Designing a nanobody against a ketosteroid isomerase-like protein

The target is a ketosteroid isomerase-like protein from Sphingomonas. The site lies on helical stretches and their neighboring loops, and mixes hydrophobic, charged and polar surface. Every complex here is a model, so structures and binding outcomes alike are predictions rather than measurements.

Target: MLKLIAFTSLLAATGSAAAAAPADEAAKAIATTLDKFNAGDVQAFIDAHTADAVITDEFAPYLWSGEGSVKRWLDDYAKDAAARKIENGRVLHGRQTQASSFGERAYVVLPTTYCMTEAGIPKAGEGHMTFVMTQAAGSWKIAGWTYSAPSPTAYTSKQGKCGKAK

Starting nanobody: QVQLVETGGGLVQPGGSLRLSCTASGFISNILAVTWYRQAPGKQRELVAVIFTLSGGTNYTDSVRGRFTISRDNTKNMVYLQMNSLKPEDTAVYYCNVFTPSSWGQGTQVTVSS

Folding the sequences together gives this model.
């Protein structure tokens, strides 16, 4: 009696070829967030994260976690920049080198170049950012990220992705 | 995009006071820090005072600490530098600057002389 139901009944529910893969959607959300950060849209950057996102970065205190972590990272980022005389900070980013998803999670790695001047000297740091994303209510949010790069080094406009520094 | 205008400069005698204003047009909530710099003739631009918009924290270069006060008024999109006990060595063009994205104003001249 039950043998007829098992087959090709799935034929109708098969995925639309027009739908973007979940990990690609998560990667687009990250790219938008970094573009908003570079444009100085601080509120959009905050809103792209979960409330308790976990951040690791290269300046003290190196780890931000718990409620309000993104705001605390932003404040510490500005304080570090003032102390080191950093200006024109921006994160250039490439296409993800890894993007995968499982349920409501995504794992995305993309190459980055952090461009800035430090005490009037143009510097660049090439590295990667690793993101853990979570999906809620059909929207991808950043649950955490890690910035991984060597210390920035001086460059000239002829040699860097950052363009003319002066 | 943030646009900055400095006002309030002028000529003042030693020991006098001035209040500089930095007016930002555009979305002030997109600013992480506002910094006052100054540049005297023949010298490099130097940091004077900074206010961090998220925490409200402030810092000053040693030569002005206790004499200058940076403050903000979010209701008017303004940042102020109150300068008291002015000295001839405070003579410079004063600029405000915002962090992320960095933007500079045209500057306002402060001259302290008798």
């Amino acid at each position: 009696m039950l043998k007829l139901i098992a087959f090709t009944s799935l034929l109708a529910a098969t995925g639309s070829a027009a739908a973007a893969a979940p990990a690609d959607e998560a990667a687009k959300a990250i790219a938008t967030t970094l573009d908003k950060f570079n444009a100085g849209d601080v509120q959009a950057f905050i809103d792209a994260h979960t409330a308790d996102a976990v951040i690791t970065d290269e300046f003290a205190p190196y780890l931000w976690s718990g409620e309000g972590s993104v705001k605390r990272w932003l404040d510490d980022y500005a304080k570090d920049a003032a102390a080191r005389k950093i200006e024109n900070g921006r994160v250039l980013h490439g296409r993800q080198t890894q993007a995968s998803s499982f349920g409501e999670r995504a794992y995305v790695v993309l190459p980055t170049t952090y461009c800035m001047t430090e005490a009037g000297i143009p510097k660049a740091g090439e590295g990667h950012m690793t993101f853990v994303m979570t999906q809620a209510a059909g929207s991808w949010k950043i649950a955490g990220w890690t910035y991984s790069a060597p210390s920035p080094t001086a460059y000239t406009s002829k040699q860097g992705k950052c363009g003319k520094a002066k | 995009q943030v646009q900055l205008v400095e006002t309030g400069g002028g000529l003042v005698q030693p020991g006098g006071s001035l209040r500089l204003s930095c007016t930002a047009s555009g979305f002030i909530s997109n600013i992480l820090a506002v910094t006052w710099y100054r540049q005297a003739p023949g010298k490099q631009r130097e940091l004077v005072a900074v206010i961090f918009t998220l925490s409200g924290g402030t810092n000053y270069t040693d030569s002005v600490r206790g004499r200058f006060t940076i403050s903000r008024d979010n209701t008017k999109n303004m940042v102020y530098l109150q300068m008291n006990s002015l000295k001839p060595e405070d003579t410079a063009v004063y600029y405000c600057n915002v962090f992320t994205p960095s933007s500079w104003g045209q500057g306002t001249q402060v001259t302290v002389s008798s």

Numbering runs sequentially along each chain, not by an antibody scheme. The site spans target residues N38 to I46, K71 to A82, and the loop from I86 to G89. Each design modifies the baseline, meaning the best nanobody so far, and is compared with it.

1. T53V+S55T alters CDR2, where T53 has no steady contact and S55 hydrogen-bonds to target D75 through both side chain and backbone. Per the model, the pair probably impairs recognition severely, and it is dropped. No reliable pose emerges. Threonine's extra methyl could crowd D75, but the two substitutions cannot be judged separately.

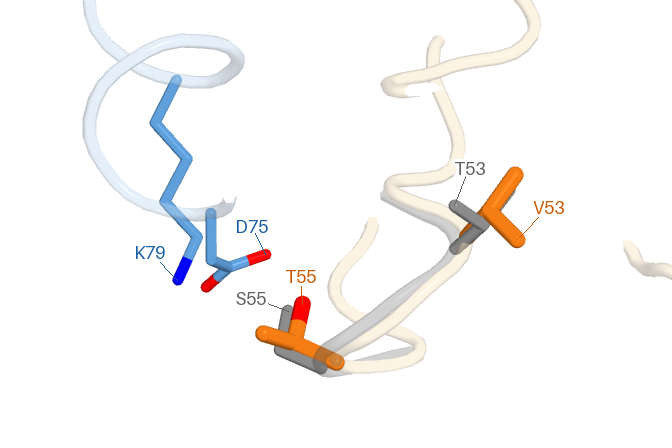
T53V+S55T laid onto the earlier design's pose near target D75 and K79, with old side chains gray, new ones orange and target residues blue. Throughout, dashed lines are the polar contacts of just the one model drawn; the discussion ignores those that don't recur across predictions.

2. L32F+A33S changes CDR1, where L32 rests against target V42 and L74 and A33 grazes target A78. The thing to know is that the pair is predicted to weaken the interaction greatly, so the baseline stays. F32 also reaches target Y77, and S33 still grazes A78. New contacts form elsewhere, but binder S55 loses its backbone bond to D75. The ring may be too bulky, though serine could also contribute.

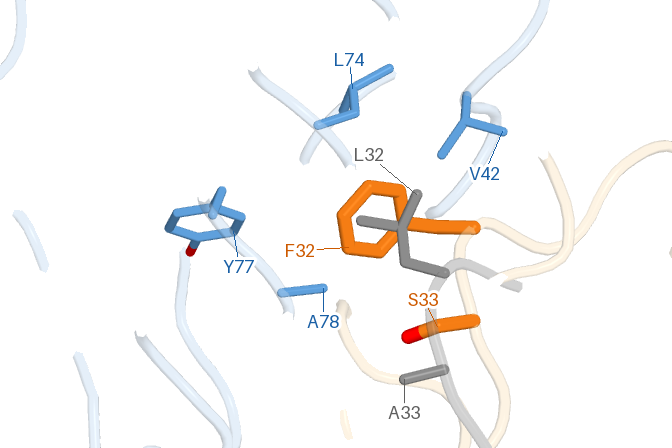
L32F+A33S with target V42, L74, Y77 and A78.

3. N30S+L54I spans two loops. In CDR1, N30 touches target D41 and hydrogen-bonds to the V42 backbone; in CDR2, L54 lies against target K71, L74 and D75. Taken together, the substitutions appear binding-neutral in the model, and neither is kept. S30 preserves the bond to V42 and I54 touches the same residues as leucine, which probably explains the similar result.

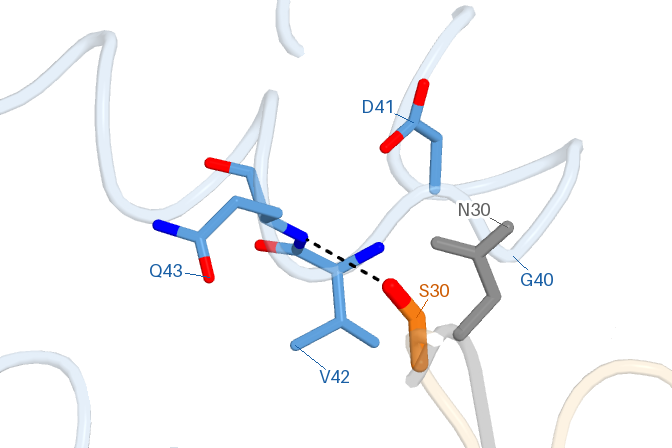
N30S with target G40, D41, V42 and Q43.

4. T100N replaces a CDR3 threonine that only brushes target F37, G40 and Y77. Per the model, it probably enhances recognition greatly, and it becomes the baseline. N100 hydrogen-bonds to the backbone of target N88 and G89, while binder S102 gains bonds to target E87 and N88. Asparagine's amide reaches farther than threonine's hydroxyl and can both donate and accept hydrogen bonds, which likely suits this loop's exposed backbone.

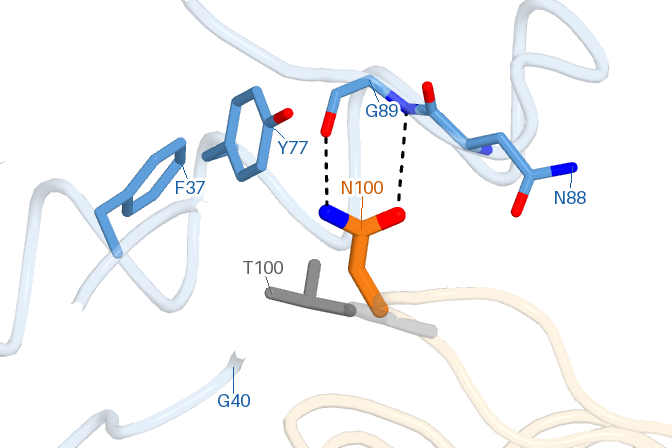
T100N with target F37, G40, Y77, N88 and G89.

5. I31T changes a CDR1 residue with no steady target contact. The substitution is predicted to strengthen the interaction, and it joins T100N in the baseline. T31 makes no steady contact either. Binder L32 now reaches target Y77, and the CDR3 hydrogen bonds reshuffle, with N100 releasing target N88 and S102 trading a bond to E87 for another to N88. The contacts offer no clear explanation; an indirect effect on CDR1 shape is possible.

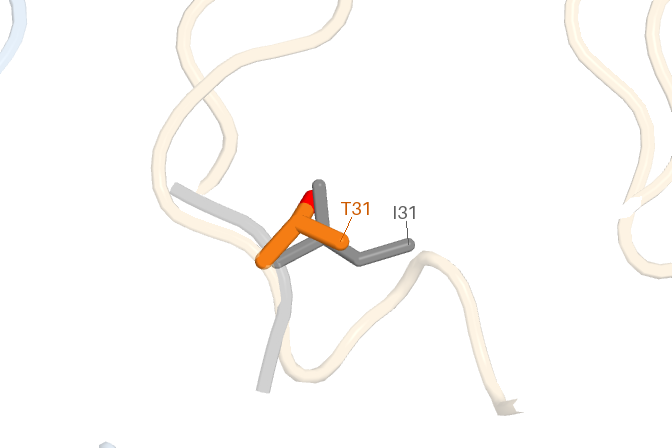
I31T, with no target residue close enough to be drawn.

6. L54I+S55K returns to CDR2, where L54 contacts target K71 and L74 and S55 hydrogen-bonds to target D75. Together they appear to disfavor binding in the model, and are discarded. I54 touches K71 and D75, while K55 merely leans on D75 with neither hydrogen bond. Lysine beside aspartate sounds attractive, yet no salt bridge forms, perhaps because the side chain is too long for so close a partner.

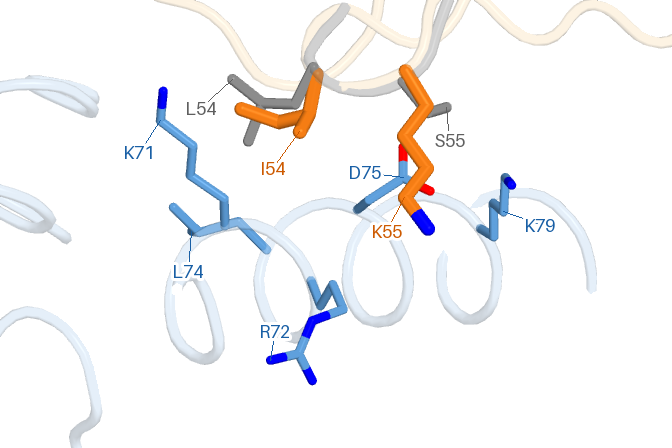
L54I+S55K with target K71, R72, L74, D75 and K79.

7. L32W+N100H replaces the leucine that meets target V42, L74 and Y77 and the asparagine bonded to the target's G89 backbone. Per the model, the pair probably impairs recognition severely, leaving the baseline unchanged. The nanobody finds no dependable pose. Tryptophan may overfill the leucine's space, and histidine may not reproduce the amide's geometry; either could be responsible.

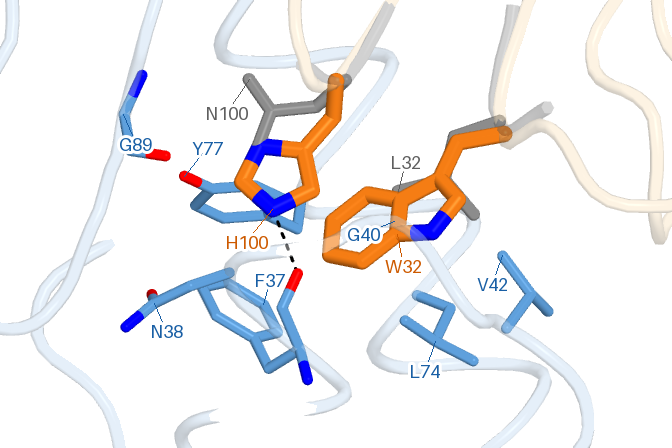
L32W+N100H with target F37, N38, G40, V42, L74, Y77 and G89.

8. F99K replaces the CDR3 ring that lies against target Y77, A78 and A81. The thing to know about F99K is that it is predicted to weaken the interaction sharply, so F99 stays. K99 forms a salt bridge with target E87 but abandons the helix, and binder N100, P101 and S102 all lose contacts. An exposed charge pair probably cannot repay the loss of hydrophobic packing.

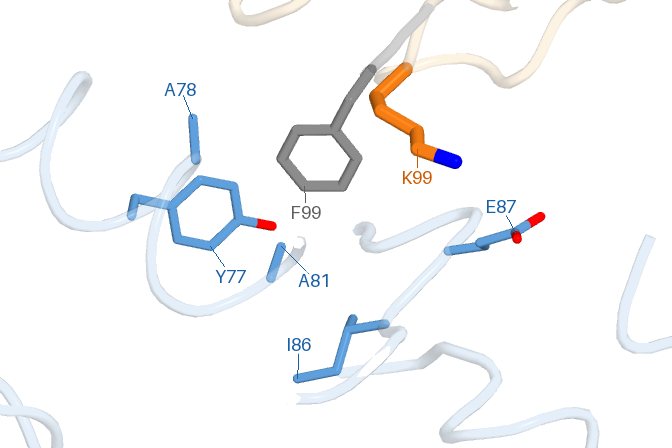
F99K with target Y77, A78, A81, I86 and E87.

9. F52I+P101L changes F52 in CDR2, which covers target A78, K79 and A82, and P101 in CDR3, which touches target A39. As a pair, they appear strongly to disfavor modeled binding, and are not kept. The pose shifts: I52 contacts target D75 and A78, L101 has no steady partner, and binder S102 loses its bonds to N88. Isoleucine may cover too little of the helix, though the proline's loss may also matter.

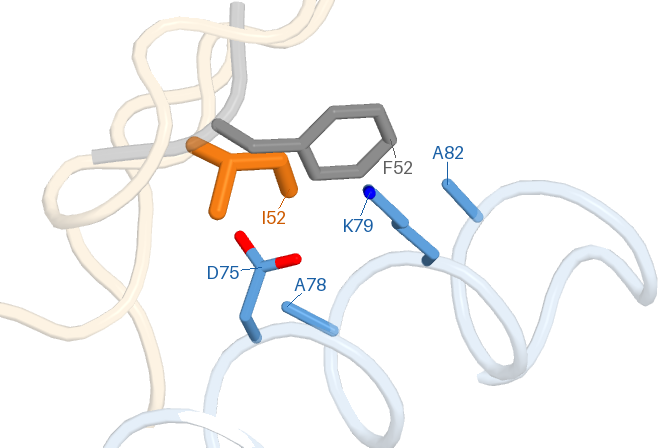
F52I with target D75, A78, K79 and A82.

10. F52V+P101I removes the same ring from target A78, K79 and A82, and the same proline from target A39. Per the model, this probably impairs recognition severely, and the baseline holds. V52 touches D75, A78 and K79 but misses A82, which binder V50 picks up, and I101 only grazes target N88. A short, branched side chain again seems a poor substitute for a flat ring, although it is not tested alone.

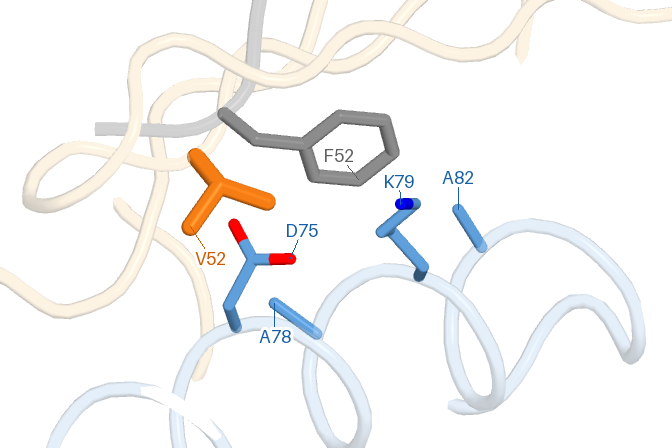
F52V with target D75, A78, K79 and A82.

11. S55G+P101I changes the serine bonded to target D75 and the proline touching target A39. The pair is predicted to leave the interaction about the same, and is not adopted. G55 retains the backbone bond to D75, and binder G56 gains one to target K79. I101 grazes target N88, and binder S102 loses its bonds there. Since P101I is tolerated here, F52V is the likelier culprit in design 10, unless glycine is masking a cost.

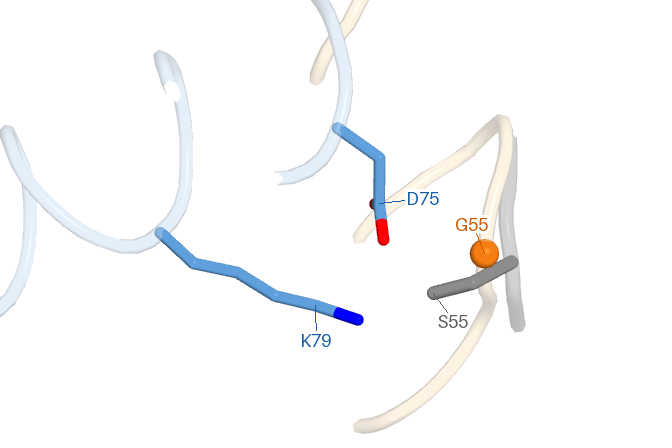
S55G with target D75 and K79.

12. L54I now comes alone, replacing the leucine against target K71 and L74. Taken on its own, it appears binding-neutral in the model, so leucine stays. I54 keeps both contacts and adds target D75, suggesting that either aliphatic shape fits. This points to S55K as the liability in design 6. Binder S102 and the framework residue W104 lose bonds to target N88 and E87 without evident cost.

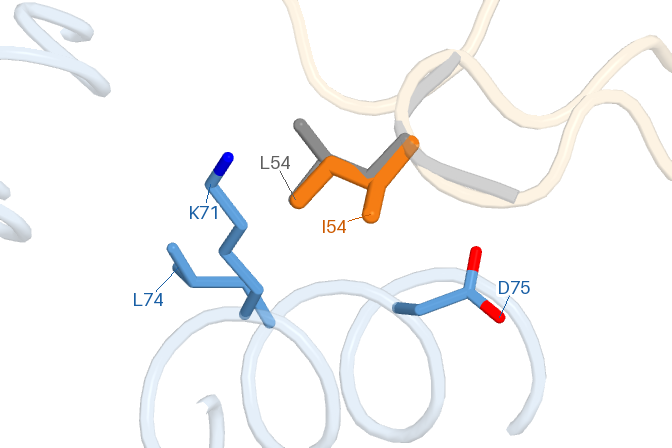
L54I with target K71, L74 and D75.

13. S55D replaces the serine that hydrogen-bonds to target D75. Per the model, it probably impairs recognition severely, and is rejected. D55 forms a salt bridge with target K79, but loses both bonds to D75 and puts one negative charge beside another. Repulsion and the lost backbone bond probably outweigh the new attraction.

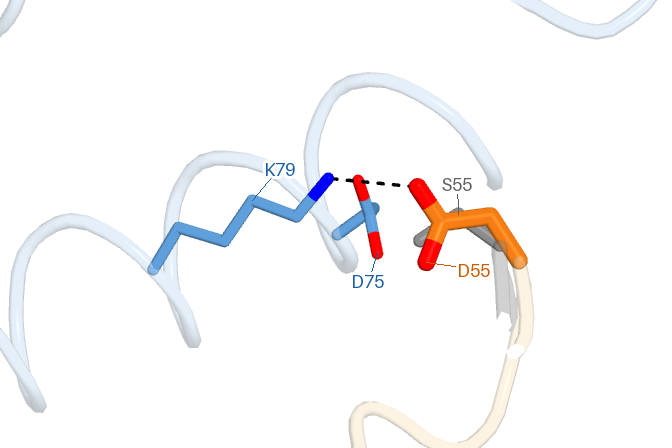
S55D with target D75 and K79.

14. F52Q exchanges the ring over target A78, K79 and A82 for an amide. The thing to know is that the predicted interaction weakens greatly, so the baseline stands. Q52 turns to target D75, touching it and bonding to its backbone, and leaves the ring's former partners. Alanines expose a flat, nonpolar face on a helix, which a ring likely covers far better than a flexible polar chain.

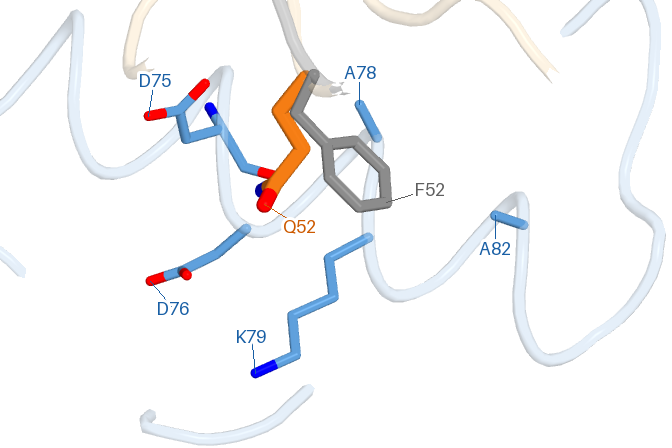
F52Q with target D75, D76, A78, K79 and A82.

15. L32Y replaces the leucine nestled against target V42, L74 and Y77. By itself, it appears strongly to disfavor binding in the model, and is dropped. No trustworthy pose is found. This isolates an aromatic at position 32 and, alongside designs 2 and 7, suggests a hydrophobic recess with room for leucine but too little for a ring.

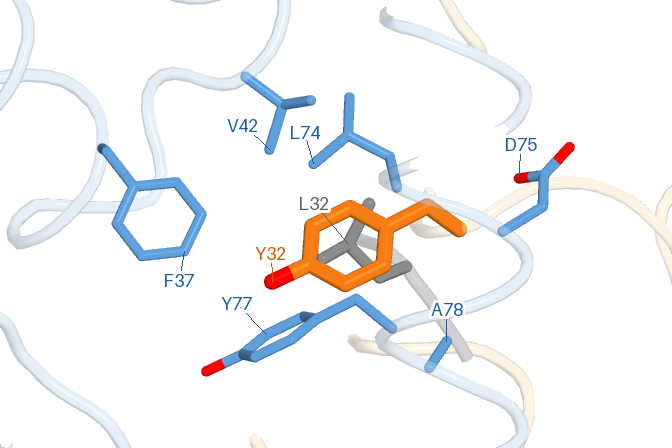
L32Y with target F37, V42, L74, D75, Y77 and A78.

16. L54Y changes the leucine resting on target K71 and L74. Per the model, it probably impairs recognition, and L54 remains. Y54 keeps those partners, adds target V42, I46 and D75, and bonds to D75 through its backbone. The broader contact does not explain the decline; perhaps the larger ring fits only with some strain.

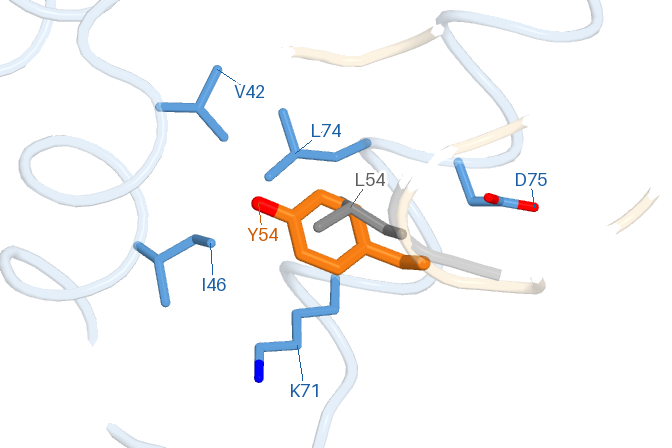
L54Y with target V42, I46, K71, L74 and D75.

17. F52Y+S102T changes the ring over target A78, K79 and A82, and the CDR3 serine that touches target E87 and hydrogen-bonds with N88. The pair is predicted to strengthen the interaction and becomes the baseline. Both new residues keep their predecessors' contacts. Binder L54 gains target V42, F99 gains E87, and N100 regains its bond to the N88 backbone. These conservative changes may seat the loops more snugly, but neither can be credited alone.

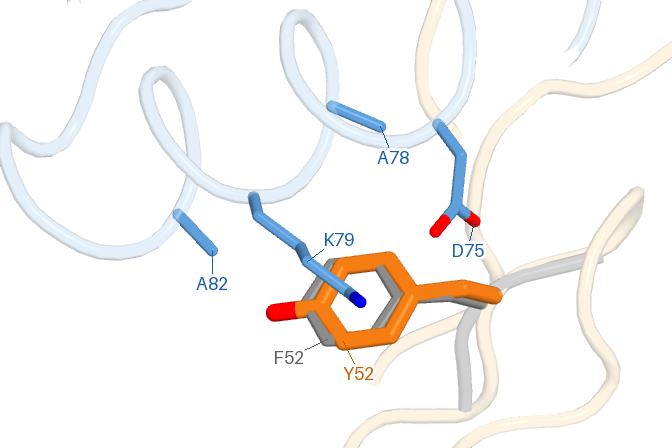
F52Y with target D75, A78, K79 and A82.

18. T102R replaces the threonine that touches target E87 and hydrogen-bonds with N88. Taken on its own, it appears to disfavor modeled binding, so T102 stays. R102 touches E87 without a salt bridge and loses the bonds to N88, as does binder N100, while Y52 slips off target A82. Binder N30 gains contacts, but the long arginine probably unsettles the overall fit.

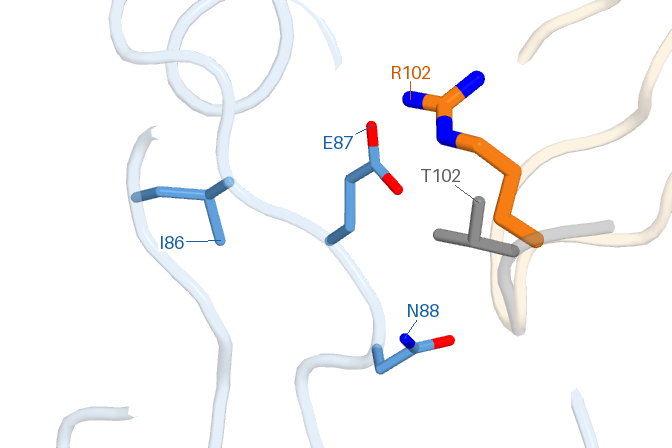
T102R with target I86, E87 and N88.

The best design overall is design 17, which carries I31T+F52Y+T100N+S102T. Its modeled interface is confident, and it is predicted to bind far better than the starting nanobody.

Final nanobody: QVQLVETGGGLVQPGGSLRLSCTASGFISNTLAVTWYRQAPGKQRELVAVIYTLSGGTNYTDSVRGRFTISRDNTKNMVYLQMNSLKPEDTAVYYCNVFNPTSWGQGTQVTVSS

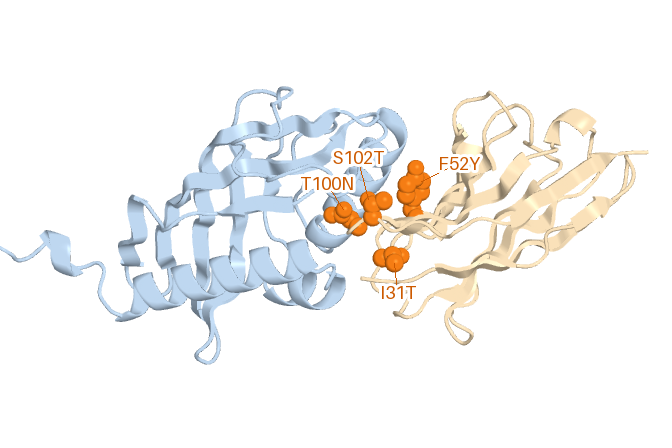
The whole final complex, with the target pale blue, the binder pale orange and side chains that differ from the start as orange spheres.

On the target's helices, the predictions favor hydrophobic side chains of the right shape. Binder position 32 suits leucine against target V42, L74 and Y77. Position 52 needs an aromatic ring over target A78, K79 and A82, and position 99 favors phenylalanine against Y77, A78 and A81. Position 54 takes leucine or isoleucine beside target K71 and L74.

At the polar edges, the predictions favor compact residues: serine or perhaps glycine at binder position 55 beside target D75, asparagine at 100 to bond with the target's N88 and G89 backbone, and threonine or serine at 102 along E87 and N88. Threonine at 31 helps without a steady contact, while positions 30 and 101 seem more forgiving.

The models argue against rings at binder positions 32 and 54, losing the rings at 52 and 99, and charges at 55, 99 and 102. Here, neither a new salt bridge nor a broader contact is predicted to make up for a poorer fit.